Side-chain replacements in a nanobody against ribosomal protein uL22

The target is large ribosomal subunit protein uL22 from Actinomycetota, possibly a single domain of it: MRSRKPARPQATAKFVRVSARKARLVADLIRGKSVPEAQAILAFSTRAAAEPVRKVLESAMANADHNAGLDVRELYLTRVTIDEGPTMRRFRPRAQGRASRINKRTCHITIGLGPYGSEAGGRA

The starting nanobody, numbered sequentially along its chain, is: QVQLQESGGGLVQAGGSLRLSCAASGRLSDYYMIGWFRKAPGKEREFVAAIQVTKGPLYYADSVKGRFAFSRDNAKNTVYLQMNSLKPEDTAVYYCVARPKPTGGVNNRGDIIYWGQGTQVTVSS

A model of the two together, with the target as the first chain:
Amino acid sequence: MRSRKPARPQATAKFVRVSARKARLVADLIRGKSVPEAQAILAFSTRAAAEPVRKVLESAMANADHNAGLDVRELYLTRVTIDEGPTMRRFRPRAQGRASRINKRTCHITIGLGPYGSEAGGRA
Amino acid sequence: QVQLQESGGGLVQAGGSLRLSCAASGRLSDYYMIGWFRKAPGKEREFVAAIQVTKGPLYYADSVKGRFAFSRDNAKNTVYLQMNSLKPEDTAVYYCVARPKPTGGVNNRGDIIYWGQGTQVTVSS
Repeated sequence: MRSRKPARPQATAKFVRVSARKARLVADLIRGKSVPEAQAILAFSTRAAAEPVRKVLESAMANADHNAGLDVRELYLTRVTIDEGPTMRRFRPRAQGRASRINKRTCHITIGLGPYGSEAGGRA
Repeated sequence: QVQLQESGGGLVQAGGSLRLSCAASGRLSDYYMIGWFRKAPGKEREFVAAIQVTKGPLYYADSVKGRFAFSRDNAKNTVYLQMNSLKPEDTAVYYCVARPKPTGGVNNRGDIIYWGQGTQVTVSS
């Protein structure tokens, strides 16, 4: 089957109201884990960023189920990336080393799923 | 305040079995998630098994899938981890871990996780 599209199901949330740094702390815990293990890690995480990451994982799982009837419990988080998004408020270039209440950082969260060792299937 | 009391650890030979228990304060229905983590010397804490209390699915780490079985007794507010076919690499302190349900419509609940005291499991070869 020639797919126009990624060889693996994925989901992205854009403009998430959490900094990329905070989201990466959560992403690092789940990268490469099986879907069931990642779900448990996110459920026990103390980080606020765990909720939006969990929602992206759930979206990717729904896409995998819809896409080919894949058993999501056998899939792994083969891609977990966090991209910095725009700052939603005007900068205050004044305060040295201290952003302040003016800046509302955002990020974009991407999770891709695939079988264990699906590097060939997940690379384009 | 959440309190978790583990029991059932001990020394067992490879291939043997143990059953861990965790008695949780309050009712199990007061928790979003409850489960088990373990810590071996020189290693980071590792997820073992858990249940989403309301939604019901069980989760297992790949390393224990098929060997460990999670169960619960709602009347005793206790969860169990039946550990079969134990291997020396299962040697660790096992912790009951719980996340209580959010107390309202607030979206940011990531700071409330409770850990038990731990129970030692040692698997000799």

All structures and outcomes here are computer predictions, not laboratory measurements.

The first step is Y59F/R99K. The nanobody's Tyr59, in CDR2, rests against Pro36 and Ala40 of a target helix, while Arg99, in CDR3, hydrogen-bonds to the backbone of target Ala43. The pair comes out ahead in the prediction and becomes the parent sequence, the basis for further replacements. Phe59 and Lys99 keep the same contacts. Shedding a hydroxyl may suit the nonpolar patch, but either replacement could be responsible.

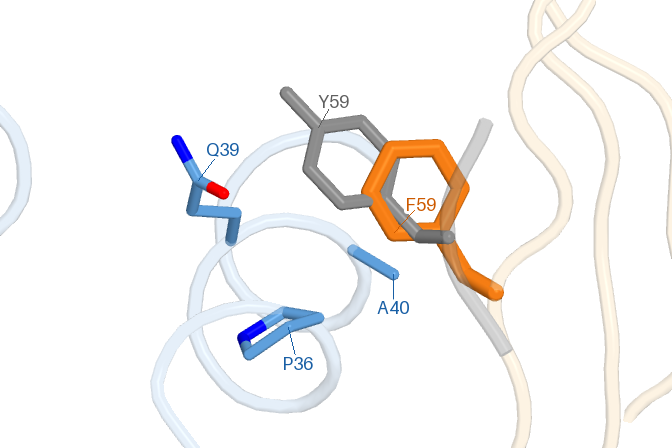
Y59F beside target Pro36, Gln39 and Ala40, with the old side chain gray, the new one orange and target residues blue. These views use one predicted model apiece and draw its polar contacts as dashes; the discussion ignores those that don't recur across predictions.

Next, I113A shortens a CDR3 side chain that lies against target Phe44 and Thr46. This is expected to reduce affinity, so Ile113 stays. Alanine only grazes those residues, probably leaving too little nonpolar surface against the ring. Elsewhere, the backbone of nanobody Asp62 loses a hydrogen bond to target Glu37.

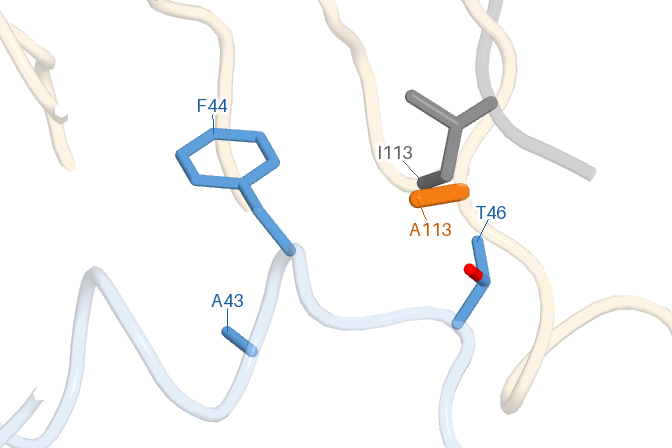
I113A with target Ala43, Phe44 and Thr46.

V97M/A98D alters neighbors in CDR3: Val97 sits against target Phe44, which Ala98 only brushes. The pair is computed to be strongly unfavorable and is dropped. The model gives no reliable binding arrangement. Methionine may crowd the ring, or aspartate may bring charge into a sheltered spot.

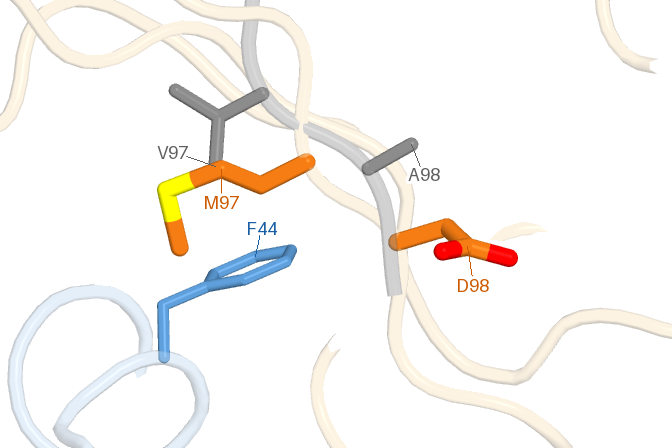
V97M/A98D near target Phe44.

In CDR1, M33W replaces a methionine whose target contact in the parent sequence is Phe44. The variant is predicted to bind more tightly, and Trp33 is carried forward. It spans target Ala40, Ala43 and Phe44. The small alanines likely leave room for a broad, rigid ring to lie along the helix.

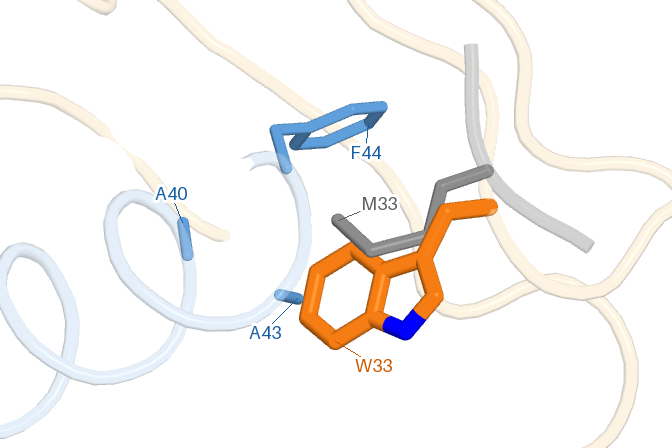
M33W with target Ala40, Ala43 and Phe44.

I34K changes the adjacent CDR1 residue, which has only marginal contact with target Phe44. It is predicted to destabilize the complex greatly and is discarded. Lys34 finds no lasting partner on the target. Nanobody Trp33 gains contact with target Gln39, but nanobody Phe47 and Ala50 lose target Ile41 and Phe44, respectively. Position 34 usually points into a nanobody's core, so a charge there may distort the binding face.

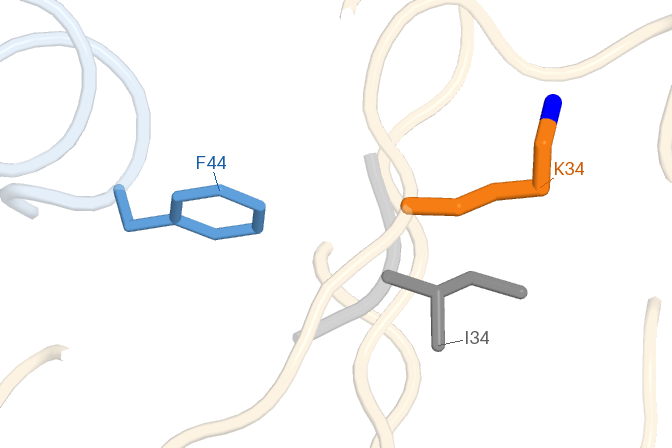
I34K near target Phe44.

G35L/I113S combines a replacement at CDR1 Gly35, on the fringe of target Phe44, with one at Ile113, which touches target Phe44 and Thr46. The variant comes out far behind in the prediction and is set aside. Its placement on the target is uncertain. Leucine may need space that glycine leaves open, while serine gives up nonpolar bulk, as alanine did at 113.

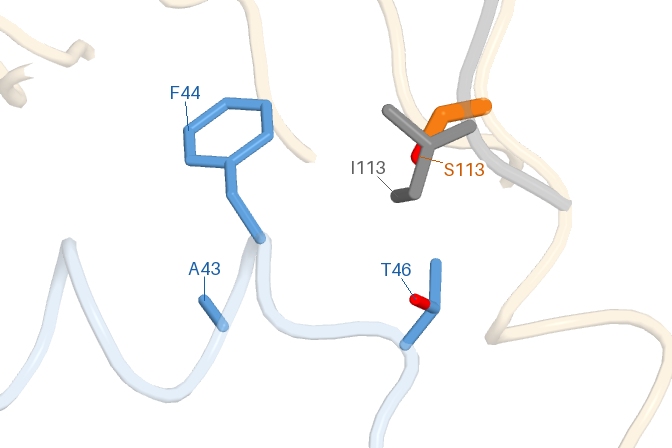
I113S superimposed on the parent's pose, with target Ala43, Phe44 and Thr46.

F59W/V97L enlarges Phe59, now against target Pro36, Gln39 and Ala40, and Val97, against target Phe44. The pair is expected to reduce affinity sharply, and neither is kept. No dependable complex emerges. Both side chains remain hydrophobic, which suggests a problem of size or shape at one or both sites.

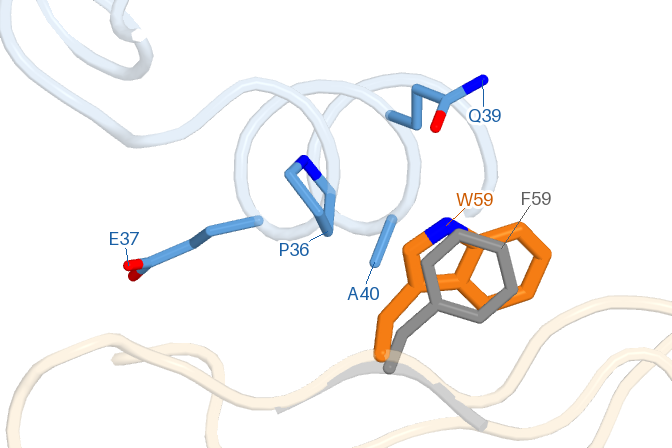
F59W overlaid on the parent's pose, with target Pro36, Glu37, Gln39 and Ala40.

The following step, G35D/V97K, puts charges where Gly35 skirts target Phe44 and Val97 presses against it. The variant is predicted to bind far more weakly, leaving the parent sequence unchanged. The model cannot settle on a binding arrangement. Burying charged groups around a phenyl ring costs them their water, and their added bulk may also matter.

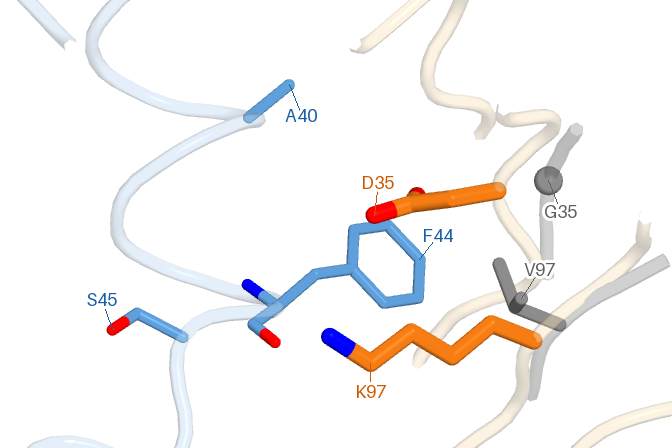
G35D/V97K placed on the parent's pose, with target Ala40, Phe44 and Ser45.

V106N/I113V pairs two CDR3 replacements. Val106 has no persistent target contact, whereas Ile113 touches target Phe44 and Thr46. The combination is computed to be favorable and becomes the parent sequence. Asn106 also stays clear of the target, and Val113 retains isoleucine's partners. Valine's branched shape seems to supply packing that alanine could not, but the contacts neither explain the gain nor assign it to one replacement.

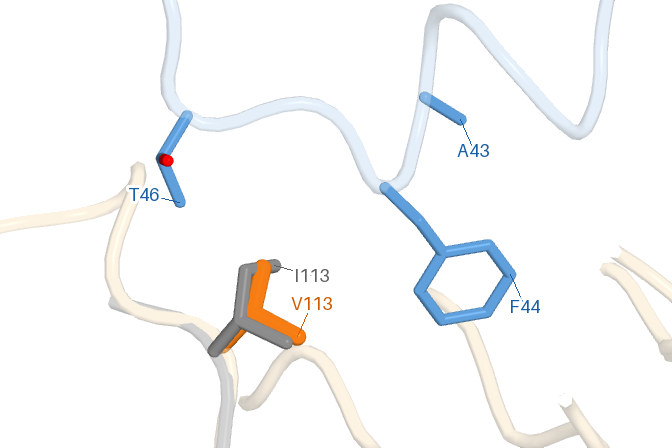
I113V with target Ala43, Phe44 and Thr46.

D111N removes the charge from a CDR3 residue in glancing contact with target Thr46. Predicted binding is about the same, so Asp111 remains. Asparagine is just as peripheral, suggesting that this charge matters little.

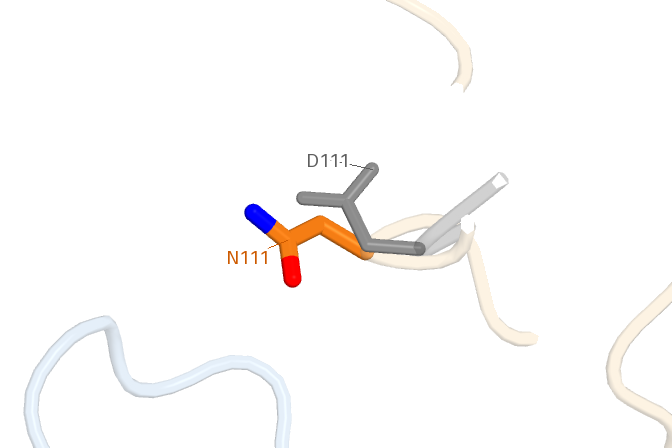
D111N, with no target residue close enough to be drawn.

F59M/K99V replaces the ring over target Pro36, Gln39 and Ala40, along with the lysine bonded to the backbone of target Ala43. The pair is predicted to destabilize the complex substantially and is not retained. Met59 reaches only Pro36, and Val99 touches target Phe44 but has no side-chain donor for the hydrogen bond. Nanobody Trp33 picks up target Gln39, while nanobody Asp62 loses its hydrogen bonds to target Ser34 and Glu37. Reduced coverage and lost polar contacts could both contribute.

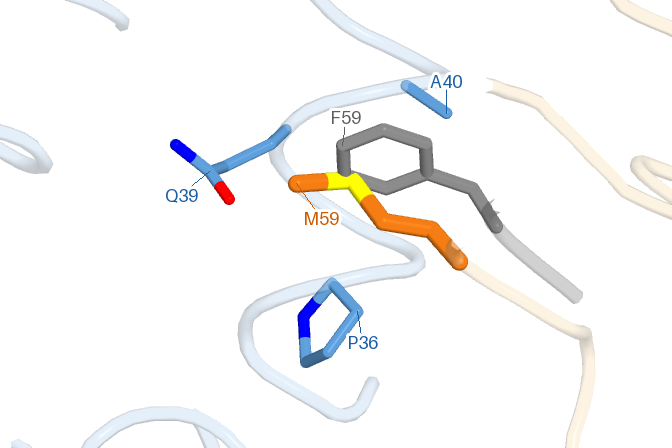
F59M with target Pro36, Gln39 and Ala40.

I34Y/A50W introduces aromatics at Ile34, barely within reach of target Phe44, and at Ala50 in CDR2, directly against it. The result is far behind in the prediction, and both are dropped. There is no trustworthy pose to inspect. Tryptophan may fill space that Phe44 needs, or tyrosine may strain the nanobody's core.

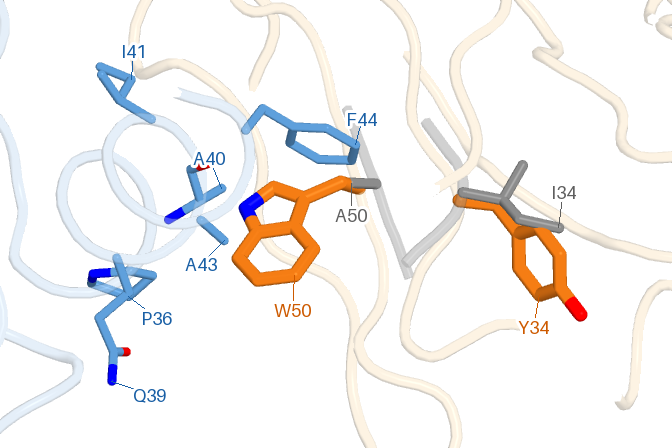
I34Y/A50W laid onto the parent's pose, with target Pro36, Gln39, Ala40, Ile41, Ala43 and Phe44.

V53I/I112T changes a CDR2 and a CDR3 residue, neither in steady contact with the target. The pair is computed to be roughly neutral and is not adopted. The new side chains also stay off the target, which probably accounts for the tolerance.

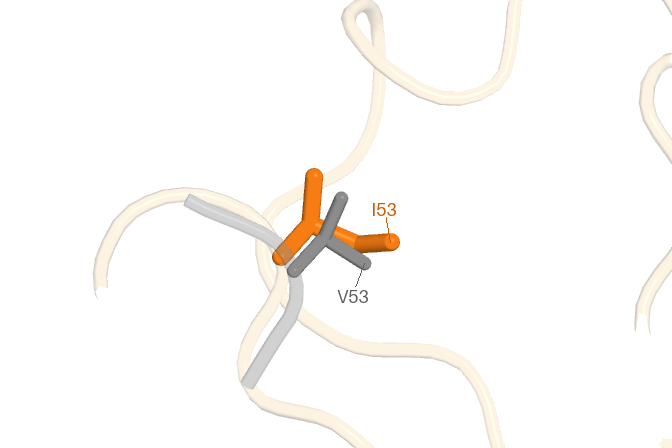
V53I, with no target residue near enough to show.

W33M/F59Y restores the starting residues where Trp33 covers target Ala40, Ala43 and Phe44, and Phe59 covers target Pro36, Gln39 and Ala40. The variant is predicted to bind much more weakly, so Trp33 and Phe59 stay. Both restored residues lose Ala40. Nanobody Asp62 gains contact with target Tyr76 but gives up its bond to the backbone of target Ser34. Poorer coverage of the helix is a likely cause, consistent with the earlier gain from M33W alone.

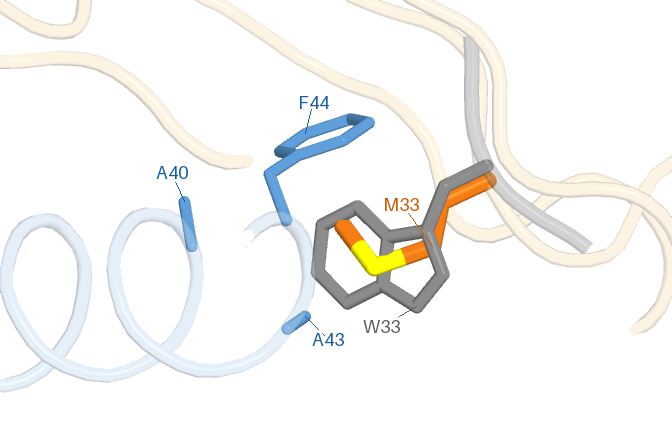
W33M with target Ala40, Ala43 and Phe44.

In CDR3, N108P/D111N replaces Asn108, which lacks a stable target contact, and Asp111, at the edge of target Thr46. The pair is expected to leave affinity essentially unchanged, and the parent sequence stands. Pro108 stays away from the target and Asn111 only skims Thr46, so this stretch seems to contribute little directly.

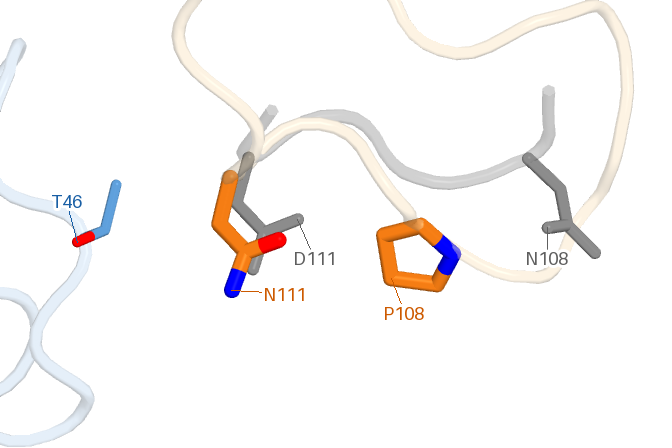
N108P/D111N near target Thr46.

A50W/F59M alters CDR2 where Ala50 meets target Phe44 and Phe59 meets target Pro36, Gln39 and Ala40. It is computed to be highly unfavorable and is discarded. The model fails to place this variant with confidence. Each replacement has already appeared in another losing pair, so crowding at 50 and loss of the ring at 59 both remain plausible.

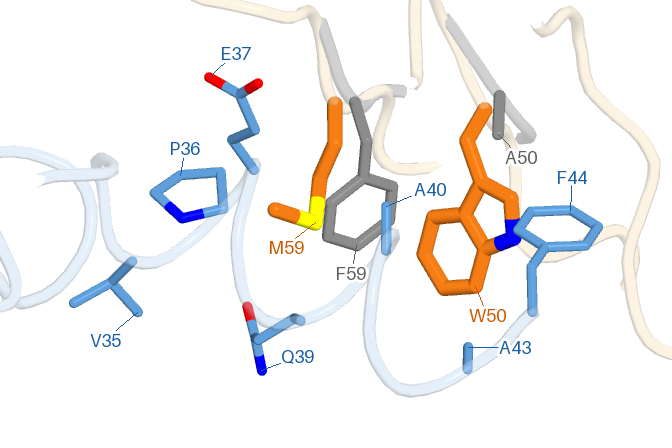
A50W/F59M superimposed on the parent's pose, with target residues including Pro36, Gln39, Ala40 and Phe44.

V97S puts a small polar residue in place of the valine against target Phe44. It comes out behind in the prediction, and Val97 is kept. Serine still touches the ring, while nanobody Asp62 loses its bond to the backbone of target Ser34. A hydroxyl is probably a poorer partner for the ring than valine's methyl groups. Since longer residues here appeared only in losing pairs, the site seems to suit a compact hydrophobe.

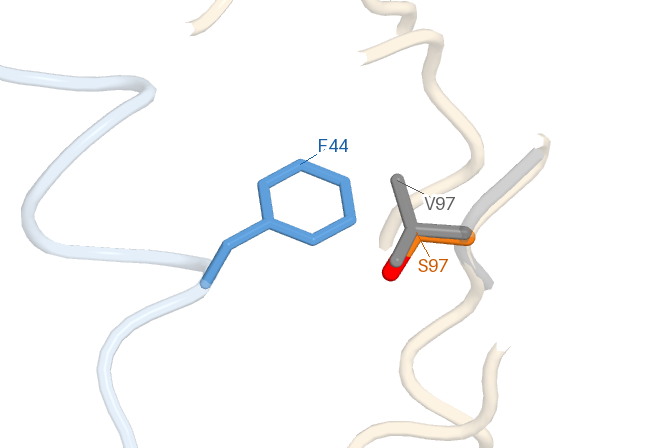
V97S beside target Phe44.

W33F/G35V shrinks the ring that covers target Ala40, Ala43 and Phe44 and adds a side chain at Gly35, on the margin of Phe44. The pair is expected to reduce affinity greatly and is not carried forward. No reliable complex is obtained. Phenylalanine may cover too little of the helix, or valine may obstruct Phe44. Every variant that fills position 35 fares badly, though always with a second replacement present.

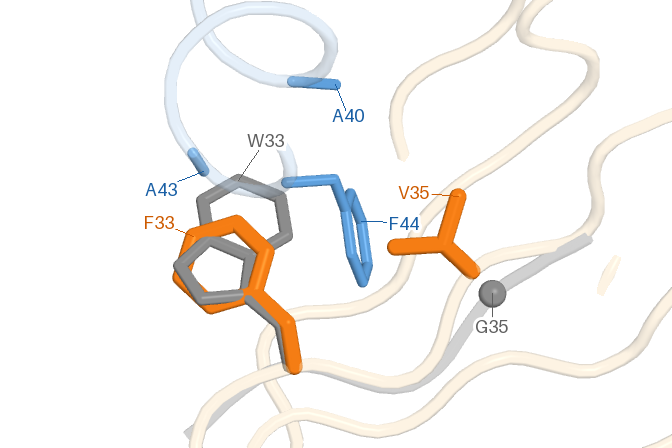
W33F/G35V overlaid on the parent's pose, with target Ala40, Ala43 and Phe44.

The best design carries M33W/Y59F/R99K/V106N/I113V. It comes out far ahead of the start in the prediction, with a confidently modelled interface, and its sequence is: QVQLQESGGGLVQAGGSLRLSCAASGRLSDYYWIGWFRKAPGKEREFVAAIQVTKGPLFYADSVKGRFAFSRDNAKNTVYLQMNSLKPEDTAVYYCVAKPKPTGGNNNRGDIVYWGQGTQVTVSS

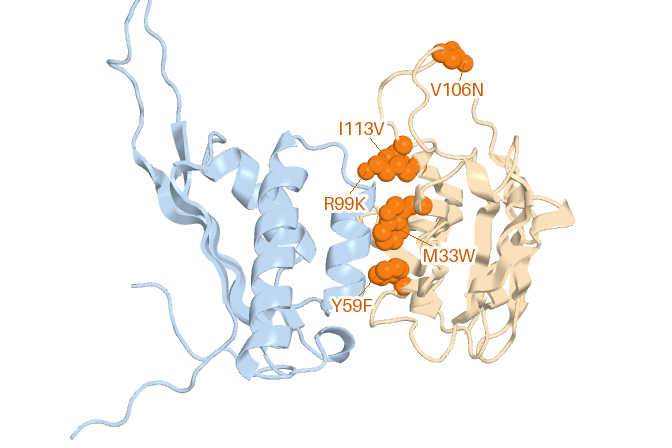
The whole final complex, with the target pale blue, the nanobody pale orange and side chains that differ from the start as orange spheres.

The predictions favor a close, mostly nonpolar fit around target Phe44 and along the helix from Pro36 to Ala43. On the nanobody, Phe44 is surrounded by Trp33, framework Phe37, Ala50, Val97 and Val113. Position 33 does best with a broad aromatic, while 97 and 113 suit compact, branched hydrophobes. Phe59 covers target Pro36, Gln39 and Ala40, and framework Phe47 lies against target Glu37, Ala40 and Ile41, although neither framework phenylalanine was varied.

Polar contacts flank this patch. The models favor a long hydrogen-bond donor such as lysine at nanobody position 99, reaching the backbone of target Ala43. Framework Asp62, also never varied, bonds to target Ser34 and Glu37 despite sharing the latter's negative charge, and several losing variants disturb those bonds.

Judged by single replacements, the things to avoid are lysine at nanobody position 34, serine at 97 and alanine at 113. Paired replacements also caution against added bulk at 35, 50 and 97, charge around target Phe44, and methionine or tryptophan at 59. The replacements tried at the peripheral positions 53, 108, 111 and 112 make little predicted difference.